The target was a DUF5329 domain-containing protein from Pseudomonadota.

Target sequence: MRKPGRILLLLAACAAGPACAQSSTPAPAAREIEALIAALGRSNCEFQRNGRWHGAAEAQAHLRRKYEWLRRRDLAGSAEQFIERAGSRSSTTGQPYRVRCPGQPETGSAQWLRARLAESRHPAR

Starting nanobody (VHH), numbered sequentially along the chain: QLQLVESGGGLVQAGGSMRLSCAASRNIDGYLMGWHRQAPGKQRELVAKIFFGETDYADSVKGRFTISRDNTKNTVYLQMNSLKVEDTAVYYCAAKSLLSGRLYWGQGTQVTVSS

Co-folded model of the target and the binder:
């Protein structure tokens, strides 16, 4: 069960002050974010950044690099915040990232990632 | 807390090349880094931006200018080729934190292109 309103690494000594500033992404959020990155890499989809389409492996590497940067600075947040911060739009052009998958209409990358997040939270029996 | 120091400006003839550098006082991976310029009597304008390898350029410099970064030196570069007199300006390095929105500026470096 995820605890709302808290970002806490359960194994960290989260005392108030600078030592807790070294904390990392809380374990439930980290697992969800890793699942999103993995799902992206397993897809048969292409991912558009700034007008250019990239394969799933290249898109996965790009998203993982952003995640690792955010995580090192304790800025990845919840899985939802991560999608907004890293998976939604280009910071250089402001253009939304796009996704196209065989047999499906093109959609926004944030929308695609949110669907994957919901699946990870409610897996098939 | 982030300090930006530009270097590499000076006098160059039209058609020439010049590389500007912007050294940051700390890690800049999560900053949207950019170059702006201000010509005499004009508003400051964006020249180029870079974030995680994604770049964007003003139309007036596309194909002539290249922004890049050195991850080991916390330094961003602007390679300027085929310089024109209208490129004469003070060039400023800028960094925008994507989480706080805070914007940091360097002191500027003069680029003068003579005909």
């Amino acid at each position: 069960m995820r605890k709302p309103g808290r970002i806490l690494l359960l194994l960290a000594a989260c005392a108030a002050g600078p030592a807790c500033a070294q904390s990392s992404t809380p374990a439930p959020a980290a697992r969800e974010i890793e699942a999103l990155i993995a799902a992206l890499g397993r897809s048969n989809c292409e991912f558009q950044r700034n007008g250019r389409w990239h394969g799933a492996a290249e898109a996965q590497a790009h998203l993982r690099r952003k995640y690792e940067w955010l995580r090192r600075r304790d800025l990845a947040g919840s899985a939802e915040q991560f999608i907004e911060r890293a998976g939604s739009r280009s910071s250089t052009t402001g253009q939304p990232y796009r996704v196209r998958c065989p047999g499906q209409p093109e959609t926004g990358s944030a929308q695609w990632l949110r669907a994957r997040l919901a699946e990870s939270r409610h897996p098939a029996r | 807390q982030l300090q930006l120091v530009e270097s590499g400006g000076g006098l160059v003839q039209a058609g020439g090349s010049m590389r500007l550098s912007c050294a940051a006082s700390r890690n800049i991976d999560g900053y949207l880094m950019g170059w702006h310029r201000q010509a005499p009597g004009k508003q400051r304008e964006l020249v180029a931006k870079i974030f995680f390898g994604e770049t964007d350029y003003a139309d007036s410099v596309k194909g002539r200018f290249t922004i890049s970064r050195d991850n080991t030196k916390n330094t961003v570069y602007l390679q300027m080729n085929s310089l024109k007199v209208e490129d004469t300006a003070v060039y400023y390095c800028a960094a925008k934190s994507l989480l706080s929105g805070r914007l940091y500026w360097g002191q500027g470096t003069q680029v003068t292109v003579s005909s």

All structures and binding effects described here were computed, and none was measured.

## Mutant 1: S97N

The binder bearing S97N was predicted to engage the target more tightly than the starting design, which served as the first reference. The starting design could not be placed reliably on the target, and the new Asn97, in CDR3, made no persistent contact, so the contacts did not explain the gain. The mutant became the reference.

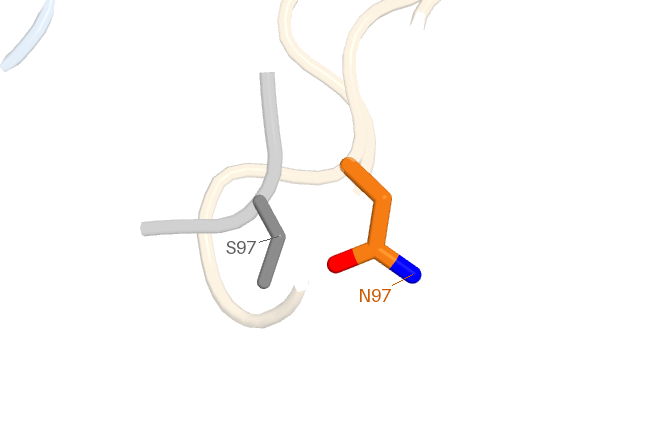
Close-up of S97N, with the old side chain gray and the new one orange; target residues, blue in other close-ups, are too distant to appear. The close-ups each come from a single predicted structure, whose polar contacts are dashed; only those that persist from model to model count as bonds in the text.

## Mutant 2: F52L

With F52L in place, the binder was expected to outperform the reference. Phe52, in CDR2, had rested against target Arg65, Lys66 and Trp69, with its backbone hydrogen-bonded to His62. Leucine kept only the packing against Lys66 and Trp69. Elsewhere, however, binder Asp29 gained a backbone hydrogen bond to target Trp69 and a salt bridge with Arg73, and binder Glu54 settled against target His62. The smaller hydrophobic side chain may have let these residues seat better. The change was kept.

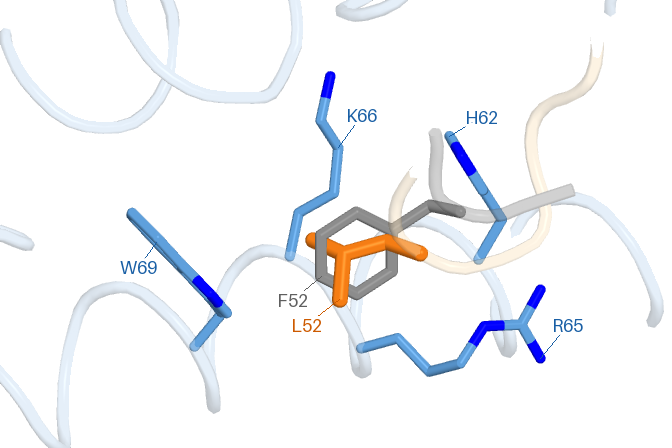
F52L beside target His62, Arg65, Lys66 and Trp69.

## Mutant 3: D29L

In the predictions, the D29L mutant looked like a large step backward. Asp29, in CDR1, had formed salt bridges with target Arg72 and Arg73, besides its backbone bond to Trp69. With leucine, no reliable binding mode emerged, probably because a nonpolar side chain cannot pair with the positive charges on this helix. Asp29 was retained.

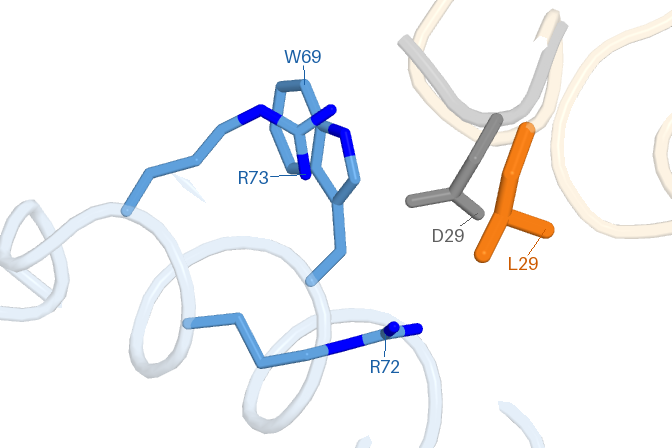
D29L with target Trp69, Arg72 and Arg73.

## Mutant 4: L98V

The binder carrying L98V was computed to hold the target more tightly than the reference did. Leu98, in CDR3, had no lasting contact with the target, whereas valine lay against target Trp69. Its shorter, branched side chain may have fitted more readily beside the indole ring. The change was carried forward, making the reference S97N+F52L+L98V.

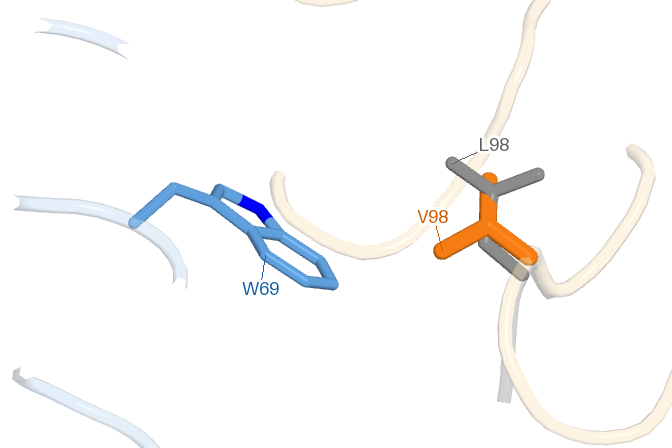
L98V next to target Trp69.

## Mutant 5: L52F

Reversing an earlier change with L52F left the reference as by far the better predicted binder. In the reference, Leu52 touched target Arg65, Lys66 and Trp69. Phenylalanine kept Lys66 and Trp69 but not Arg65, and the neighbouring binder residue Phe51 lost its packing against Trp69. Both directions of the exchange thus favored leucine, suggesting that the larger ring crowded this part of the interface. Leu52 stayed.

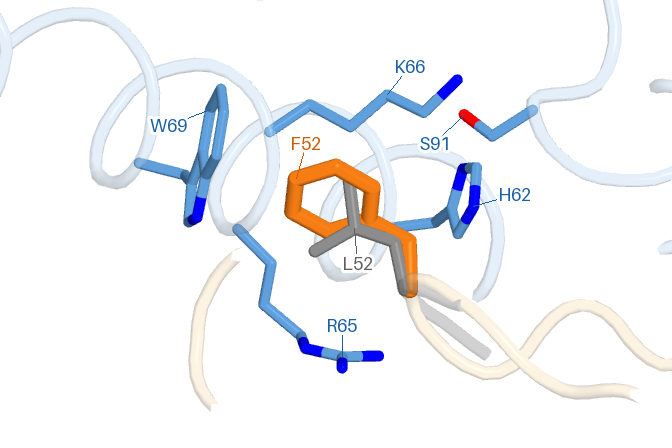
L52F, with the old binder laid onto the new pose, among target His62, Arg65, Lys66, Trp69 and Ser91.

## Mutant 6: F51G

The F51G mutant appeared to be a severe setback for predicted binding. Phe51, in CDR2, had spanned Trp69 on a target helix and Ser91 in a target loop, and the glycine variant could not be positioned with confidence. Removing the ring presumably cost nonpolar contact and may also have made CDR2 more flexible. The change was discarded.

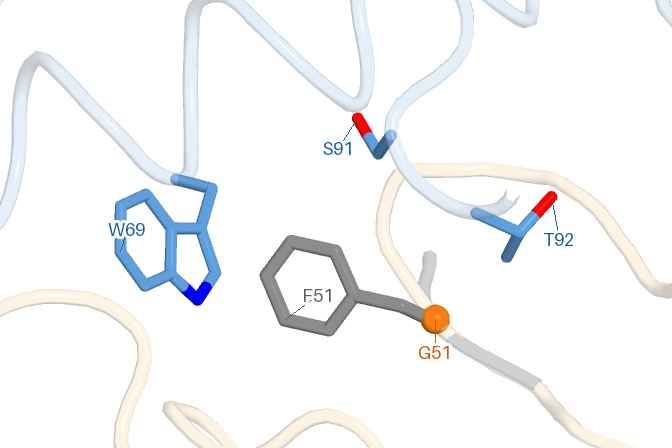
F51G laid onto the reference pose, with target Trp69, Ser91 and Thr92.

## Mutant 7: E54T

The binder bearing E54T was predicted to engage the target far less tightly than the reference. Glu54, in CDR2, had formed a salt bridge with target Lys66 and hydrogen bonds to His62, Ser90, Tyr97 and the backbone of Ser91, while also lying against Arg49 and Thr92. Threonine yielded no dependable complex. Its neutral hydroxyl probably could not replace a carboxylate among so many polar partners. The reference was unchanged.

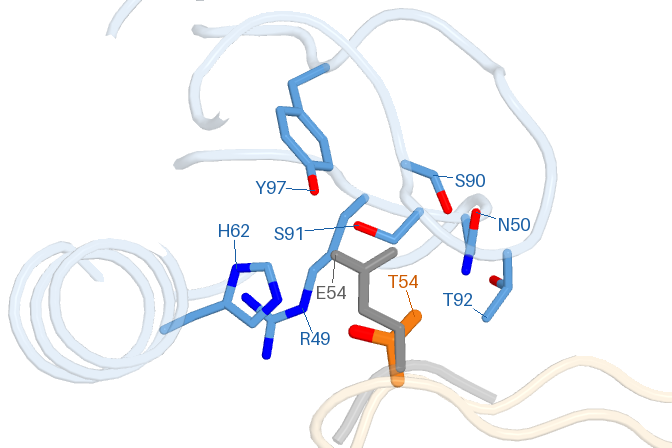
E54T laid onto the reference pose, with target Arg49, Asn50, His62, Ser90, Ser91, Thr92 and Tyr97.

## Mutant 8: L52H

With L52H introduced, the reference was expected to remain much the better binder. Leu52 had packed against target Arg65, Lys66 and Trp69, but the histidine variant found no well-defined placement. The indole and the aliphatic stems of the basic residues offer a largely nonpolar surface, which plausibly suited leucine better than a polar, rigid imidazole. Leucine was again retained.

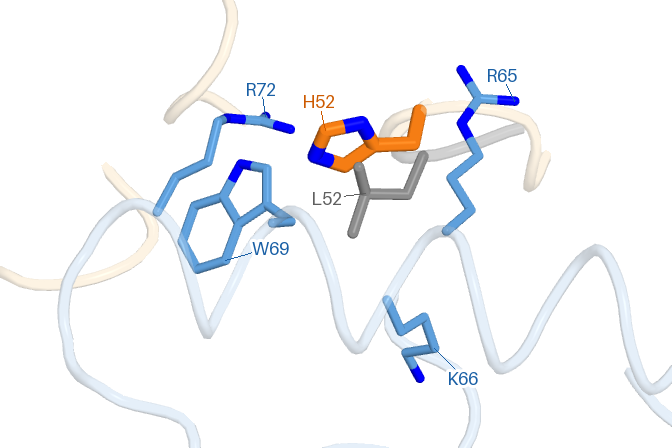
L52H superposed on the reference pose, with target Arg65, Lys66, Trp69 and Arg72.

## Mutant 9: L32N

As modelled, the L32N mutant looked like a step backward. Leu32, in CDR1, only grazed target Ser91 and Thr92, and asparagine did the same. The contacts therefore offered no explanation for the loss, and the change was not kept.

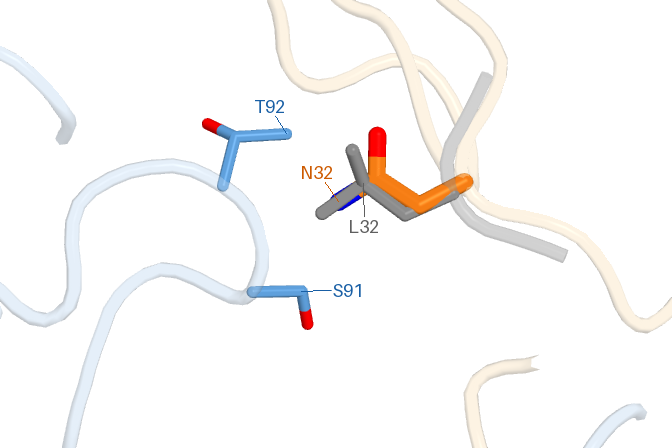
L32N near target Ser91 and Thr92.

## Mutant 10: G30Y

The binder carrying G30Y was computed to bind less tightly than the reference. Gly30, in CDR1, had made only marginal contact with target Trp69 and Arg73. Tyrosine packed against Arg73, but the binder shifted, and its CDR3 residue Leu99 lost contact with target Trp69 and Leu75. Accommodating the bulky ring apparently cost more than the new contact returned. Gly30 was retained.

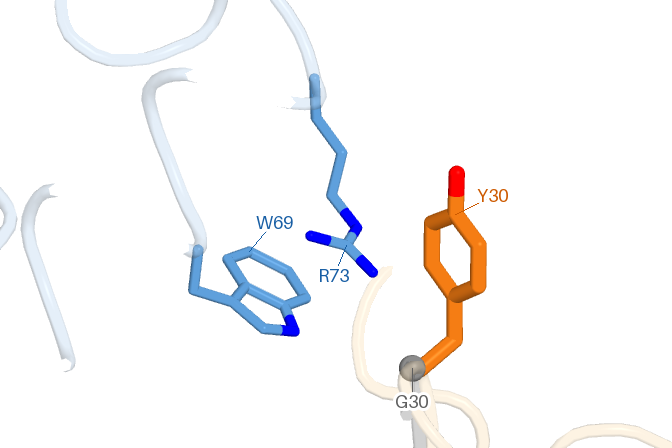
G30Y, with the old binder laid onto the new pose, beside target Trp69 and Arg73.

## Mutant 11: F51R

Introducing F51R left the reference far ahead in predicted binding. Whereas binder Phe51 had lain against target Trp69 and Ser91, the arginine variant had no reliable orientation on the target. Together with the glycine result, this suggested that the position needed a hydrophobic or aromatic group, and that size alone was insufficient. A positive charge may also have been unwelcome near the basic target helix. The change was dropped.

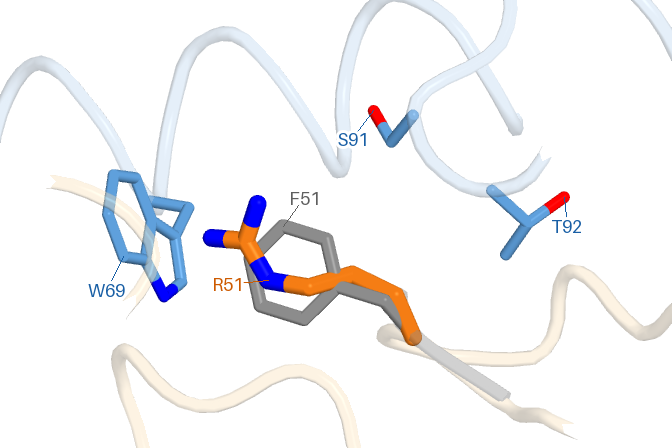
F51R laid onto the reference pose, with target Trp69, Ser91 and Thr92.

## Mutant 12: D56T

The D56T mutant appeared to lose ground in predicted affinity. Asp56, in CDR2, had rested against target Thr93. Threonine preserved that contact and added a hydrogen bond to Thr92, so the contacts did not account for the decline. The loss of negative charge near a basic site may have contributed. Asp56 stayed in place.

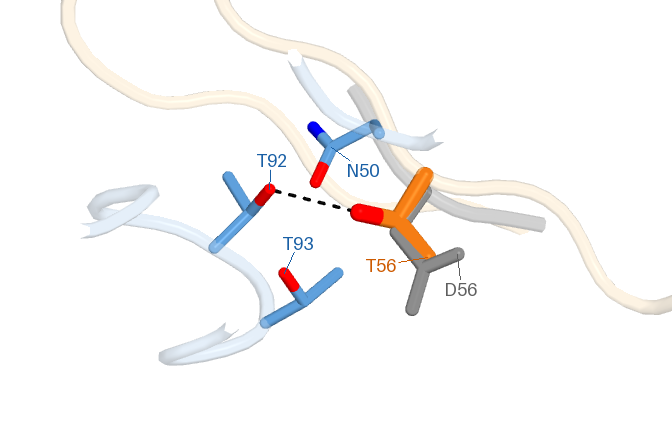
D56T with target Asn50, Thr92 and Thr93.

## Mutant 13: E54D

The binder bearing E54D was predicted to engage the target more tightly than the reference. Aspartate kept the salt bridge with target Lys66 and the hydrogen bonds to His62, Tyr97 and the Ser91 backbone. It exchanged the bond to Ser90 for one to the Ser91 side chain and no longer packed against Arg49. New hydrogen bonds also formed from the backbone of binder Leu52 to target His62, and from that of binder Gly53 to target Arg49 and Asn50. Carrying the same charge on a shorter side chain probably drew CDR2 closer to the target. This mutant became the reference.

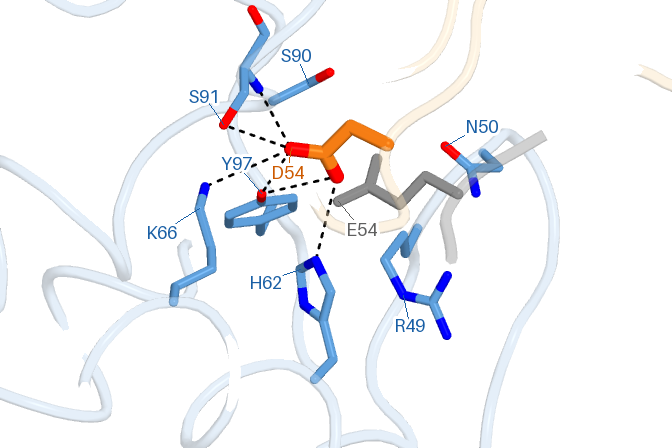
E54D among target Arg49, Asn50, His62, Lys66, Ser90, Ser91 and Tyr97.

## Mutant 14: D29R

Against D29R, the reference was expected to be the better binder by a wide margin. Binder Asp29 had paired with target Arg72 and Arg73 and bonded through its backbone to Trp69, whereas arginine gave no convincing complex. Charge reversal presumably turned attraction into repulsion, although the similar result with leucine suggested that losing the acid was damaging enough. The change was rejected.

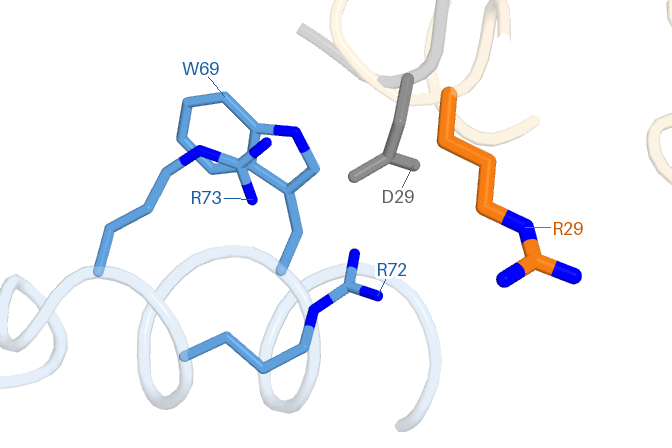
D29R beside target Trp69, Arg72 and Arg73.

## Mutant 15: L32Q

In the predictions, the L32Q mutant looked about level with the reference. Glutamine, like the binder's Leu32, merely brushed target Ser91 and Thr92. Since asparagine had been unfavorable, side-chain length may have mattered more than polarity here, though the two amides were compared with different references. Leu32 was kept.

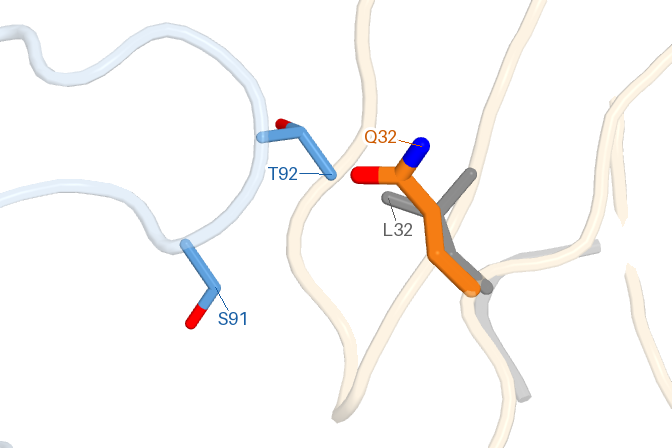
L32Q near target Ser91 and Thr92.

## Mutant 16: K96Q

The binder carrying K96Q was computed to engage the target about as tightly as the reference. Lys96, in CDR3, had made glancing contact with target Arg6, and glutamine made no sustained contact, suggesting that neither contributed much. The change was not adopted.

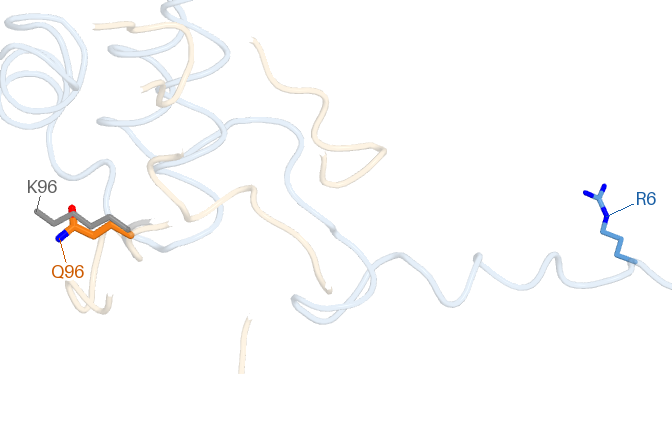
K96Q with target Arg6.

## The resulting design and the target's preferences

The best design overall was mutant 13, S97N+F52L+L98V+E54D. It was predicted to bind far better than the starting nanobody, and its interface was modelled with confidence.

Final sequence: QLQLVESGGGLVQAGGSMRLSCAASRNIDGYLMGWHRQAPGKQRELVAKIFLGDTDYADSVKGRFTISRDNTKNTVYLQMNSLKVEDTAVYYCAAKNVLSGRLYWGQGTQVTVSS

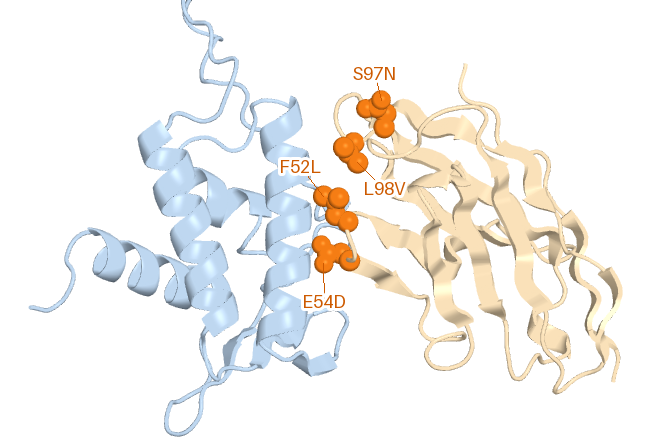
The whole final complex, with the target pale blue, the binder pale orange and the side chains changed by S97N+F52L+L98V+E54D as orange spheres.

CDR2 carried most of the modelled interface. At binder position 54, the predictions favored a carboxylate, aspartate over glutamate, to meet target His62, Lys66, Ser91 and Tyr97. Around it, the backbones of binder Leu52, Gly53 and Thr55 formed hydrogen bonds among target Arg49, Asn50, His62 and Thr92, and binder Lys49 bonded to the backbone of target Thr92, although positions 49, 53 and 55 were never varied. Aspartate was also preferred at binder position 29, opposite target Arg72 and Arg73, and over threonine at position 56.

Around target Trp69, the predictions favored hydrophobic binder side chains of particular sizes: phenylalanine at 51, leucine at 52 and valine at 98. Asparagine was preferred to serine at 97 for no evident structural reason. The costliest changes removed the acid at 29 or 54, replaced the ring at 51 with glycine or arginine, or put a ring at 52, while tyrosine at 30 and asparagine at 32 carried smaller penalties. Overall, the predictions favored a binder that surrounded Trp69 with closely fitted nonpolar groups and offered short acidic side chains to the target's basic residues on either side.